Study Questions: A Nanobody Against a DUF3006 Domain-Containing Protein

The target is a DUF3006 domain-containing protein from Gammaproteobacteria; the sequence may be one domain of it.

Target sequence: MKFDMSIDDNYASFIDKESGEAVFVESFDNVDFEVRIGTVTDSQEAGIIRAKTSDELNTKLEEVFRKFKGK
Starting nanobody, numbered sequentially along the chain: EVQLQASGGGLVQAGGSLRLSCAASGSIISSYLVAWYRQSPGKERELVAKSGYFGTSYADSVKGRFTISNDAAKNTVDLQMNSLKPEDTAVYYCNAASPSGNTKESDKNNVWGQGTQVTVSS

Predicted structure:
Amino acid sequence: MKFDMSIDDNYASFIDKESGEAVFVESFDNVDFEVRIGTVTDSQEAGIIRAKTSDELNTKLEEVFRKFKGK
Amino acid sequence: EVQLQASGGGLVQAGGSLRLSCAASGSIISSYLVAWYRQSPGKERELVAKSGYFGTSYADSVKGRFTISNDAAKNTVDLQMNSLKPEDTAVYYCNAASPSGNTKESDKNNVWGQGTQVTVSS
């Protein structure tokens, strides 16, 4: 799964059609990004990412997703 | 593709209330993830309220004062705004995304409908 959210986005969703895995991201202040991981119909909180650049945000999304999959 | 129109704005005194509606043509809007944004002159557009995968969520500046609800009879998603403040003065926009696909806010700027002006006098 590839993450290409902009730091200026207030929301994004990333869905893997083959596995059904999904990552949902929401932010009202564009500094703290709330993350949920699971499927379209059943997801759980995966933490809050603090980021100041798009690269930092997407790197941290990859890390949170990898940690979720390792569980 | 869903076309959306925001309506219900107007001039209101501080402490007053307004109800905005987001209408969709040709689709059942309650099957979409709907977000309300606002933009004041000289400022960037900000997310105010969202219904979607996370349930309903609100910016801290409007929590307890604004409420998203569905109106199935009118096929609208409404934003009830109570205890309005001069700081709430802005053009309000609604946006909808399909629940079954990759979406980003930046991908949708070109398909946004007209906003509705809300002016709160002190």

The structures, contacts and binding effects described here are all computed, not measured, and any of them could be wrong.

1. The starting nanobody is the first incumbent. A candidate carries tryptophan in place of Phe54 and threonine in place of Ser57, both in CDR2. In the incumbent, Phe54 packs against the target's Phe24, Val25, Glu26 and Arg36, while Ser57 hydrogen-bonds to target Glu26 and rests on Phe28. How does the pair of edits affect binding?

Prediction: The pair is predicted to impair binding, and the incumbent stays. The model gives no reliable placement for either new side chain. Both are larger than the originals, so crowding is a possible cause, but the edits are not separated.

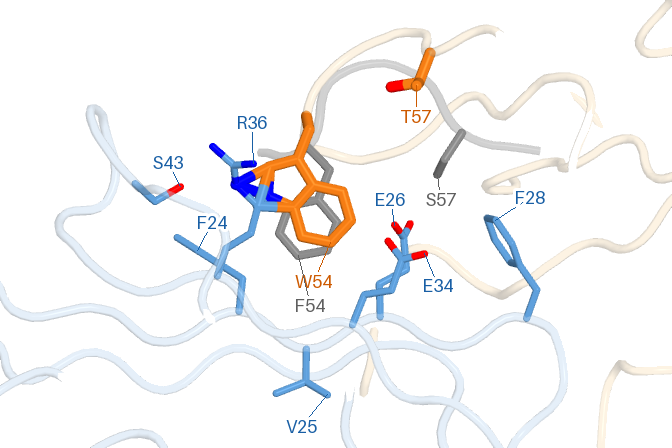
Tryptophan in place of Phe54 and threonine in place of Ser57, with the old side chains gray, the new ones orange and target residues, including Phe24, Glu26, Phe28 and Arg36, blue. Dashes in these pictures mark polar contacts in a single prediction; only those that persist from model to model count as bonds in the text.

2. The next candidate has phenylalanine in place of Ser57 and arginine in place of Ser106. Ser57 has the Glu26 and Phe28 contacts just described. Ser106, in CDR3, hydrogen-bonds to target Asp9 through both its backbone and its side chain. What is the effect?

Prediction: A loss of affinity is expected, so neither edit is kept. The new contacts cannot be read with confidence. One likely factor is that phenylalanine cannot replace serine's hydrogen bond to Glu26.

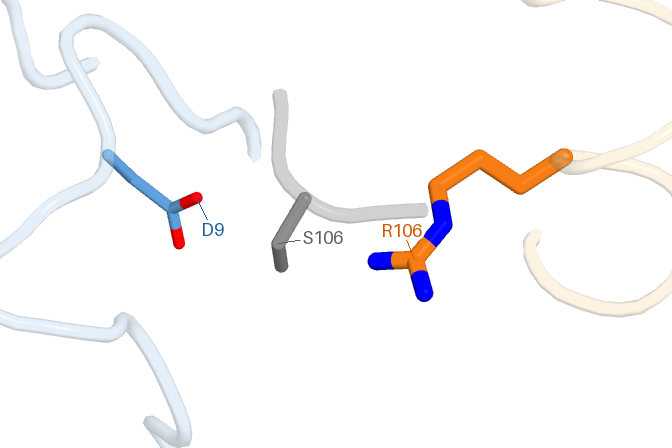
Arginine in place of Ser106, laid onto the earlier design's pose, with target Asp9.

3. In CDR3, consider phenylalanine in place of Gly101 and histidine in place of Lys104. The backbone of Gly101 hydrogen-bonds to target Ser13. Lys104 forms a salt bridge with target Asp4, hydrogen-bonds to that residue's backbone and packs on Ala12. Does the candidate outrank the incumbent?

Prediction: No; it is expected to reduce affinity, and the incumbent is unchanged. No dependable contacts emerge for either residue. Phenylalanine puts a bulky ring where glycine had no side chain, which may disturb the loop.

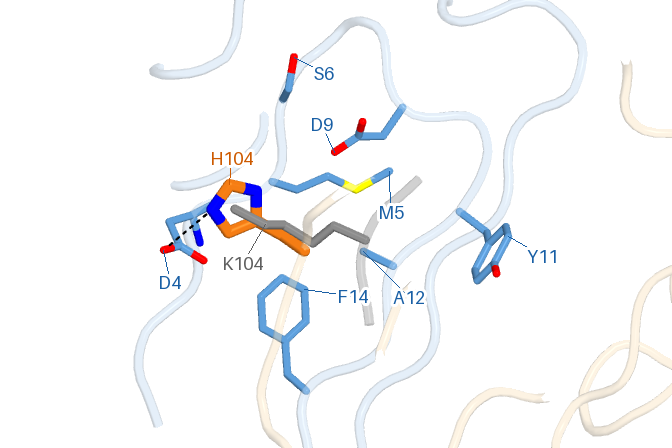
Histidine in place of Lys104, with target residues including Asp4, Asp9, Tyr11 and Ala12.

4. A candidate pairs phenylalanine in place of Ser57 with histidine in place of Glu105. Glu105, in CDR3, packs on the target's Asp9, Asn10 and Tyr11. Its side chain hydrogen-bonds to the backbone of Asn10, and its own backbone pairs with that of Tyr11. It also places a negative charge near Asp9. What follows from the edits?

Prediction: Binding is predicted to be impaired, and the incumbent holds. The interface around both edits is left uncertain. Histidine would ease the like-charge clash with Asp9, yet any such benefit does not rescue the pair; the contacts do not show why.

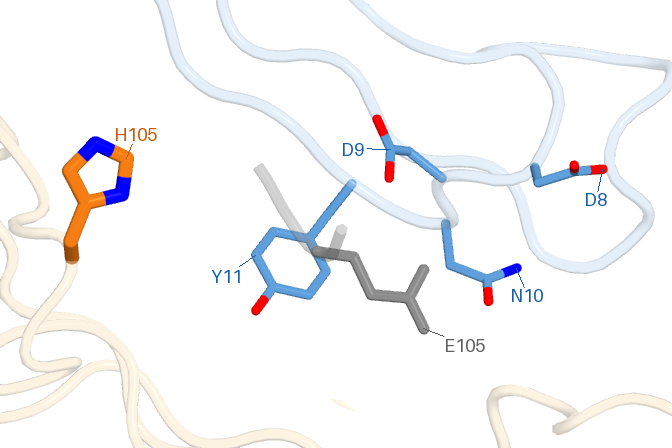
Histidine in place of Glu105, laid onto the earlier design's pose, with target Asp8, Asp9, Asn10 and Tyr11.

5. Now take threonine in place of Ser57 together with tryptophan in place of Pro99. Ser57 still bonds to Glu26 and packs on Phe28; Pro99, in CDR3, has no steady contact with the target. Is this pair better or worse?

Prediction: Worse, with a predicted loss of binding, and nothing is carried forward. Neither new residue can be placed with confidence. Tryptophan is much bulkier than proline and may not fit, though the threonine edit could contribute too.

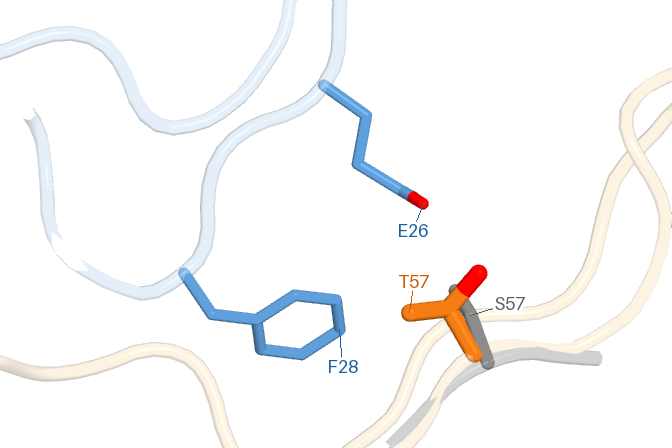
Threonine in place of Ser57, laid onto the earlier design's pose, with target Glu26 and Phe28.

6. Two edits each remove a hydroxyl group: phenylalanine in place of Tyr53 in CDR2, and valine in place of Thr103 in CDR3. Tyr53 packs on target Phe24 and Val40. Thr103 hydrogen-bonds to target Ser13 through its backbone and its side chain. How much does this matter?

Prediction: Very little; binding is expected to stay about the same, and the incumbent is retained. Phe53 keeps both packing contacts. Val103 keeps the backbone bonds to Ser13 but loses the side-chain one, while the binder's Ala97 gains packing on Tyr11. The preserved backbone bonds probably carry most of the contact here.

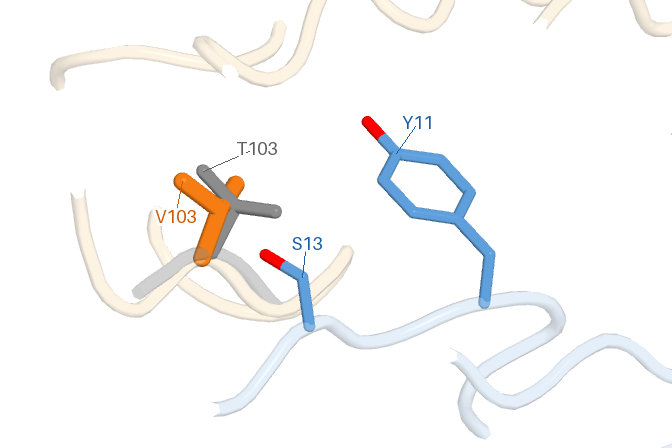
Valine in place of Thr103, with target Tyr11 and Ser13.

7. Two CDR2 edits make the surface more polar: aspartate in place of Phe54 and glutamine in place of Ala59. Phe54 packs on target Phe24, Val25, Glu26 and Arg36; Ala59 packs on Phe28. What is the result?

Prediction: The candidate is predicted to impair binding, so the incumbent remains. The contacts of both new residues are unresolved. Aspartate lacks the aromatic surface that met Phe24 and would bring a negative charge near Glu26, a plausible cause of the loss.

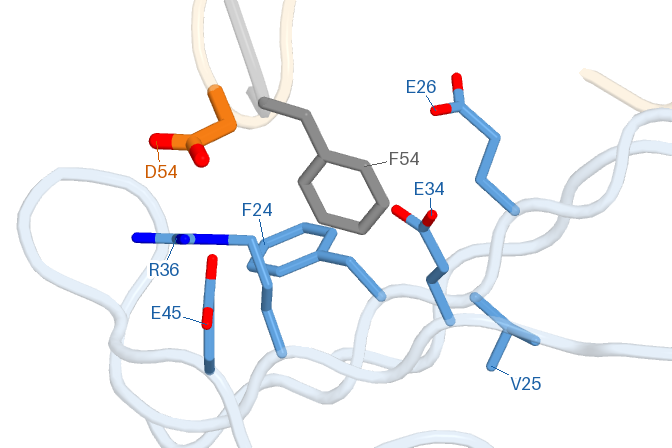
Aspartate in place of Phe54, laid onto the earlier design's pose, with target residues including Phe24, Glu26 and Arg36.

8. Asparagine in place of Lys104 and tyrosine in place of Glu105 change two neighbors in CDR3. Lys104 bridges to target Asp4; Glu105 is anchored to Asn10 and Tyr11. Does removing both charges change affinity?

Prediction: No clear change is expected, and the incumbent stays. The whole pose shifts, however. Asn104 makes only slight contact with the target, and the backbone of Tyr105 now pairs with that of Ser13. Bonds from Gly101, Asn102 and Thr103 are lost, while Leu33 packs on Tyr11, Lys50 on Glu26 and Ser106 on Ala12. These gains may roughly offset the losses.

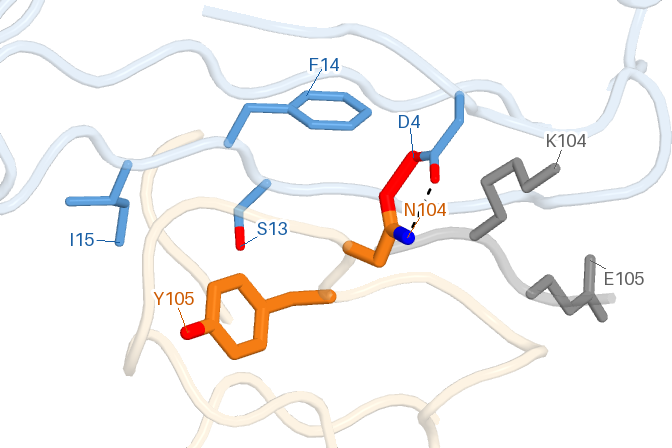
Tyrosine in place of Glu105 and asparagine in place of Lys104, with the old binder laid onto the new pose and target Asp4, Ser13, Phe14 and Ile15.

9. This candidate adds two acids: glutamate in place of Ser57 and aspartate in place of Thr103. Ser57 hydrogen-bonds to target Glu26, and Thr103 bonds to Ser13 through backbone and side chain. What happens?

Prediction: A loss of binding is predicted, and the edits are dropped. No trustworthy contacts are available for the new residues. Glutamate at position 57 would set like charges near each other at Glu26, which probably hurts.

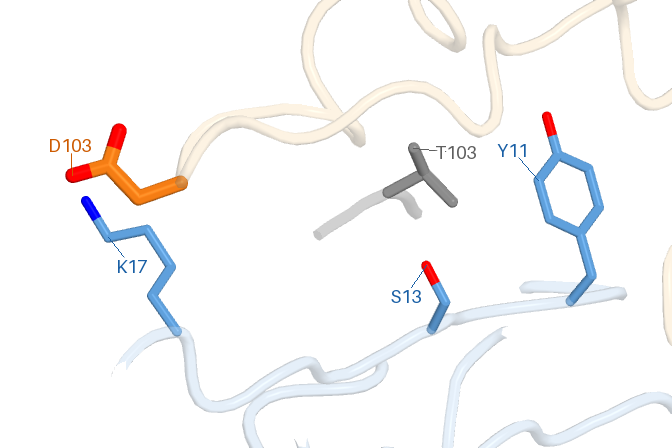
Aspartate in place of Thr103, laid onto the earlier design's pose, with target Tyr11, Ser13 and Lys17.

10. Leucine in place of Pro99 is combined with aspartate in place of Glu105. Pro99 has no steady target contact. Glu105 packs on Asp9, Asn10 and Tyr11, with its side chain bonded to the backbone of Asn10. How does this pair compare?

Prediction: It is expected to enhance affinity, and both edits are carried forward. Asp105 keeps its predecessor's contacts, including the like charge near Asp9, and its side chain also bonds to the backbone of Tyr11. Leu99 still has no steady contact. Nearby, Phe54 gives up Arg36 and gains Val40, Thr41 and Asp42. The shorter acid may suit this site better, but the edits are not tested apart.

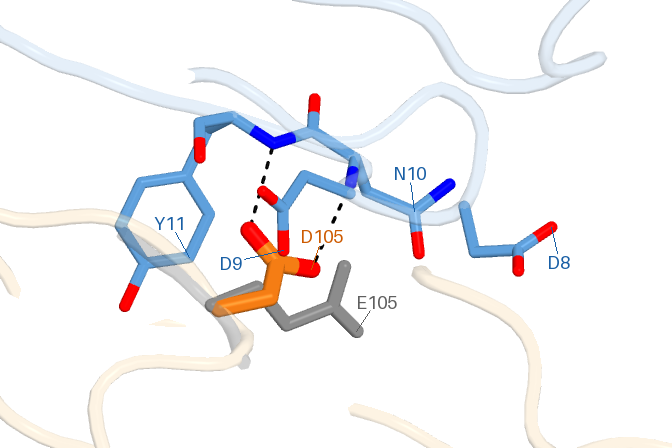
Aspartate in place of Glu105, with target Asp8, Asp9, Asn10 and Tyr11.

11. On the new incumbent, serine stands in place of Thr103 and proline in place of Asp105. Thr103 is joined to target Ser13 by backbone bonds. Asp105 bonds to the backbone of Asn10 and Tyr11 and lies near Asp9. What is the consequence?

Prediction: Affinity is expected to be about level, so the incumbent is kept. Ser103 preserves the backbone bonds. Pro105 packs only on Asp9 and Tyr11, but Tyr37 gains a hydrogen bond to Asn10, and Phe54 moves back toward Glu26 and Arg36. Relief of the like charge near Asp9 may help balance the lost bonds.

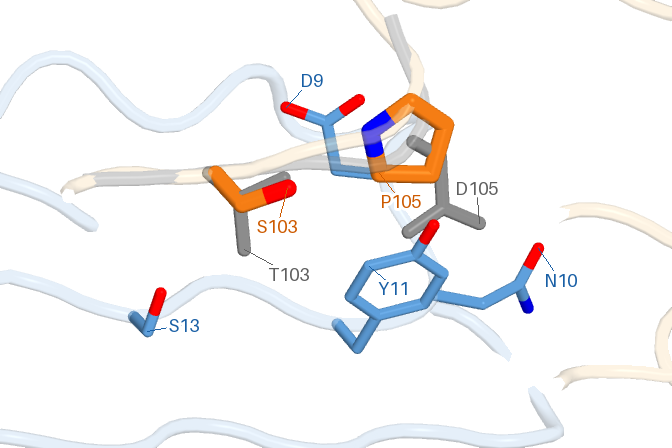
Proline in place of Asp105 and serine in place of Thr103, with target Asp9, Asn10, Tyr11 and Ser13.

12. Two larger aromatic residues enter together: tryptophan in place of Phe54 and tyrosine in place of Thr103. Phe54 now packs on target Phe24, Val40, Thr41, Asp42 and Ser43, while Thr103 keeps its backbone bonds to Ser13. How does the candidate rank?

Prediction: Far higher, with a large predicted gain; both edits join the incumbent. Trp54 packs on Phe24 and Arg36. Tyr103 holds the Ser13 bonds and adds packing on Tyr11, which Ala97 also meets. Leu99 gains Val40, and Tyr53 trades Phe24 for Thr41, while Asn95 and Lys104 each lose a contact. Added aromatic surface is a likely reason, though the credit cannot be divided.

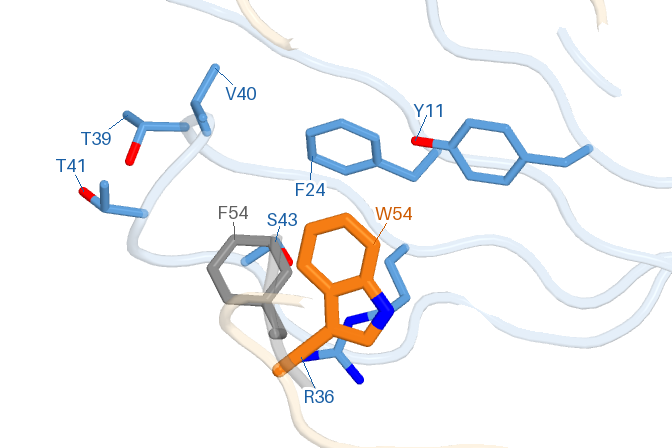
Tryptophan in place of Phe54, with target residues including Phe24, Arg36, Val40 and Thr41.

13. Next come glycine in place of Asp105 and glutamate in place of Asp107, both in CDR3. Asp105 packs on Asn10 and Tyr11 and bonds to their backbones; Asp107 only grazes target Asp9. What do the edits do?

Prediction: They are predicted to impair binding severely, and the incumbent stands. Neither residue has a reliably modelled contact. Glycine has no side chain with which to replace aspartate's hydrogen bonds, a likely contributor.

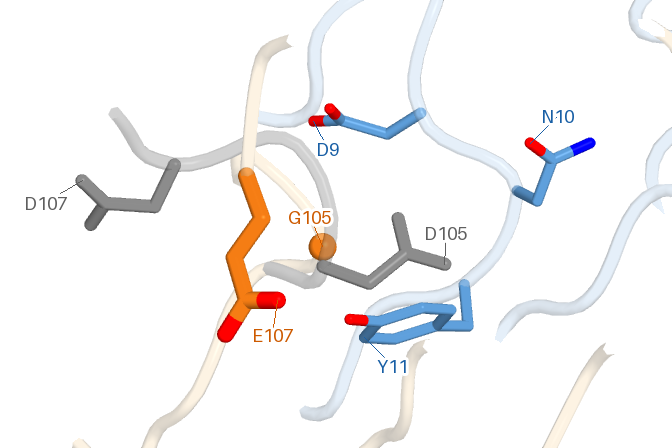
Glycine in place of Asp105 and glutamate in place of Asp107, with target Asp9, Asn10 and Tyr11.

14. Methionine in place of Val34, in CDR1, is paired with arginine in place of Lys104. Val34 has no steady contact with the target. Lys104 forms a salt bridge with Asp4, bonds to its backbone and packs on Asp4 and Asp9. Is the pair an improvement?

Prediction: Yes, a gain in affinity is predicted, and both edits are adopted. Arg104 packs on Asp9 but no longer shows the Asp4 contacts, and Met34 touches nothing steadily. Elsewhere, Leu33 and Leu99 pack on Phe24, and the backbone of Ser100 hydrogen-bonds to Lys17. Arginine keeps a positive charge beside an acidic patch, which may help, but the share of each edit is unknown.

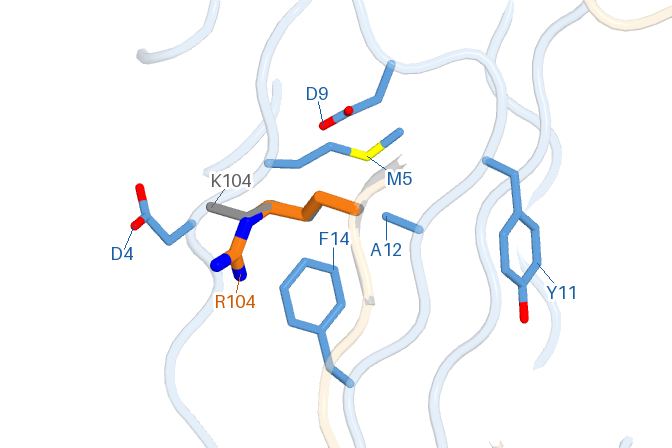
Arginine in place of Lys104, with target residues including Asp4, Asp9 and Tyr11.

15. In CDR3, leucine is placed in place of Asn102 and tyrosine in place of Ser106. Asn102 packs on target Phe14, and its side chain bonds to the backbone of Ile15. Ser106 packs on Asp8 and Asp9 and hydrogen-bonds to Asp9. What is the outcome?

Prediction: A large loss of affinity is expected, and the incumbent is untouched. The new side chains have no dependable position. Leucine cannot form asparagine's side-chain hydrogen bond, which probably accounts for part of the damage.

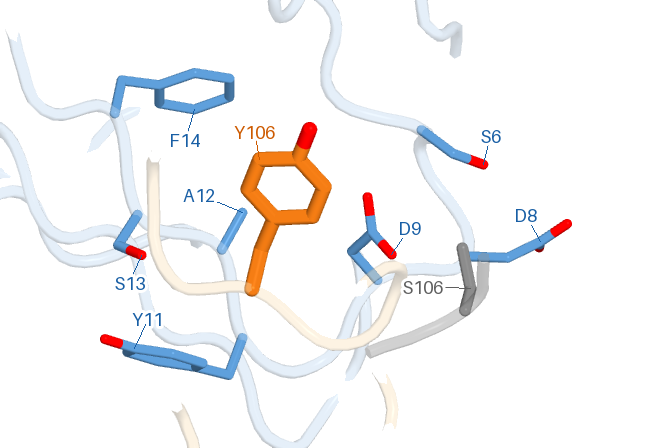
Tyrosine in place of Ser106, laid onto the earlier design's pose, with target residues including Asp8, Asp9 and Phe14.

16. Arginine in place of Tyr58, in CDR2, accompanies tyrosine in place of Asp105. Tyr58 makes only marginal contact with target Phe28, whereas Asp105 bonds to the backbone of Asn10 and Tyr11. What changes?

Prediction: The candidate is predicted to bind far worse, so the incumbent remains. Arg58 touches Phe28 as lightly as before, but the pose shifts. Tyr105 now pairs with the backbone of Ser13 and packs on Ser13 and Ile15, while Leu33 and Leu99 lose Phe24. Tyrosine lacks the acid group that anchored Asp105, a probable reason for the move.

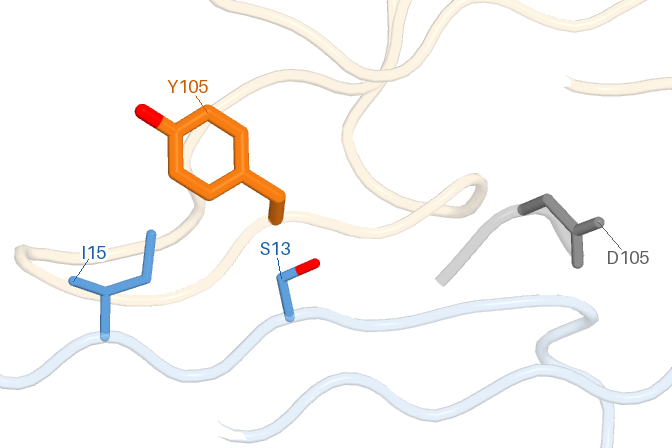
Tyrosine in place of Asp105, with the old binder laid onto the new pose and target Ser13 and Ile15.

17. Phenylalanine in place of Leu33, in CDR1, is joined by valine in place of Trp54. Leu33 packs on target Tyr11 and Phe24; Trp54 packs on Phe24 and Arg36. Does the exchange pay off?

Prediction: No, it is expected to reduce affinity, and neither edit is kept. Phe33 retains only Tyr11, and Val54 only Phe24. Lys50 also loses Tyr11, and Leu99 loses Phe24. Valine's smaller, non-aromatic side chain probably covers less of the target.

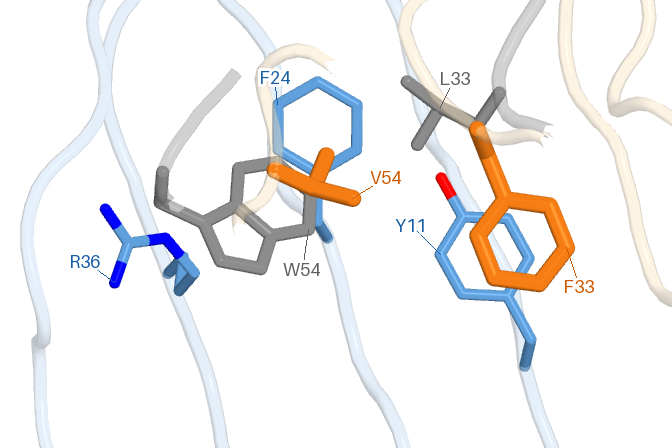
Valine in place of Trp54 and phenylalanine in place of Leu33, with the old binder laid onto the new pose and target Tyr11, Phe24 and Arg36.

18. Tryptophan in place of Tyr103 and tyrosine in place of Arg104 make adjacent CDR3 residues aromatic. Tyr103 packs on Tyr11 and pairs with the backbone of Ser13; Arg104 packs on Asp9. How does binding respond?

Prediction: The response is a large predicted loss, leaving the incumbent in place. Contacts at both positions are too uncertain to interpret. The positive charge near Asp9 is gone, which may matter, but tryptophan's extra bulk could matter as well.

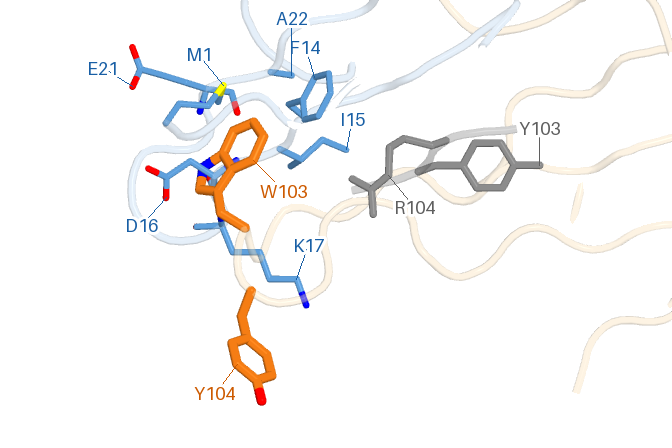
Tryptophan in place of Tyr103 and tyrosine in place of Arg104, laid onto the earlier design's pose, with target residues including Phe14, Ile15 and Lys17.

19. Isoleucine in place of Tyr103 is tested with asparagine in place of Ser106. Tyr103 packs on Tyr11 and pairs with Ser13; Ser106 packs on Asp8 and Asp9 and bonds to Asp9 through backbone and side chain. Which design ranks higher?

Prediction: The incumbent does, by a wide margin, since the candidate is expected to reduce affinity greatly. Its new contacts are not settled. Isoleucine has no aromatic ring to set against Tyr11, a likely part of the loss.

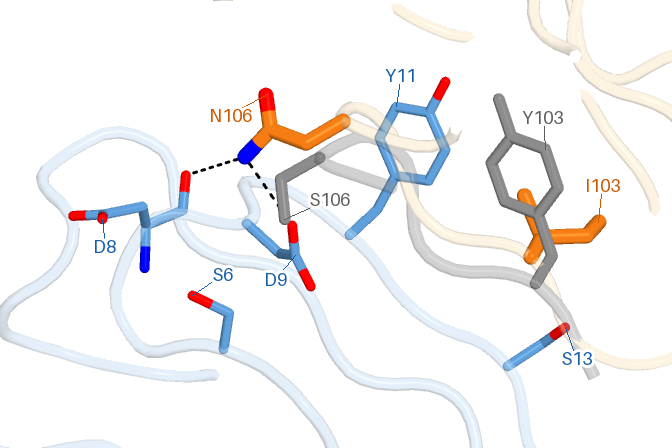
Isoleucine in place of Tyr103 and asparagine in place of Ser106, with target residues including Asp8, Asp9, Tyr11 and Ser13.

The best design overall is therefore the incumbent from question 14, with Met34, Trp54, Leu99, Tyr103, Arg104 and Asp105. Its predicted gain over the starting nanobody is large.

Final nanobody: EVQLQASGGGLVQAGGSLRLSCAASGSIISSYLMAWYRQSPGKERELVAKSGYWGTSYADSVKGRFTISNDAAKNTVDLQMNSLKPEDTAVYYCNAASLSGNYRDSDKNNVWGQGTQVTVSS

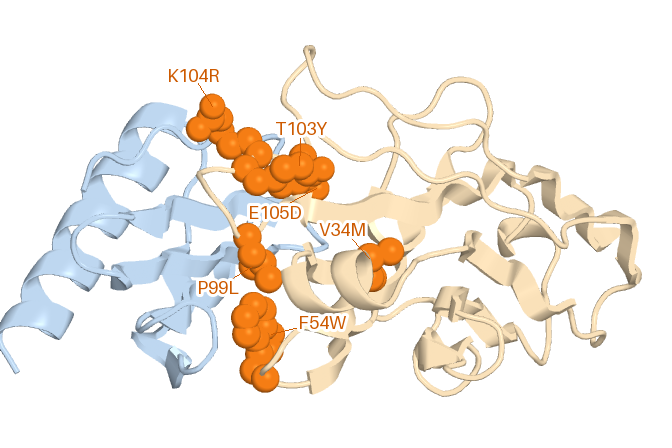
The whole final complex, with the target pale blue, the binder pale orange and the side chains that differ from the start shown as orange spheres.

What does this target want from a binder? The predictions favor a CDR3 that runs along the target's Asp9 to Ser13 stretch, supported by CDR2 packing around Phe24 and Phe28. At position 103, they favor tyrosine, which packs on Tyr11 while its backbone pairs with Ser13; the pairs containing tryptophan or isoleucine there fare far worse. At 105, a short acid is favored, bonded to the backbone of Asn10 and Tyr11 despite the nearby charge of Asp9. Glycine or tyrosine in its place coincides with heavy losses.

Position 104 seems to suit a positive charge beside Asp4 and Asp9. Asn102 and Ser106 are best left alone, since every pair that alters either ranks lower. The same holds for Ser57 in CDR2, next to Glu26. At 54, a large aromatic residue facing Phe24 is favored over aspartate or valine, although tryptophan appears in both a losing and a winning pair, so its surroundings matter. Leucine at 99 belongs to a favored pair and later packs on Phe24 and Val40, whereas tryptophan there belongs to a poorer one.

The things to avoid are added acids near Glu26 and the loss of the side-chain bonds made by Asn102 and Asp105. Because the edits always come in pairs, these lessons are leads to test one change at a time.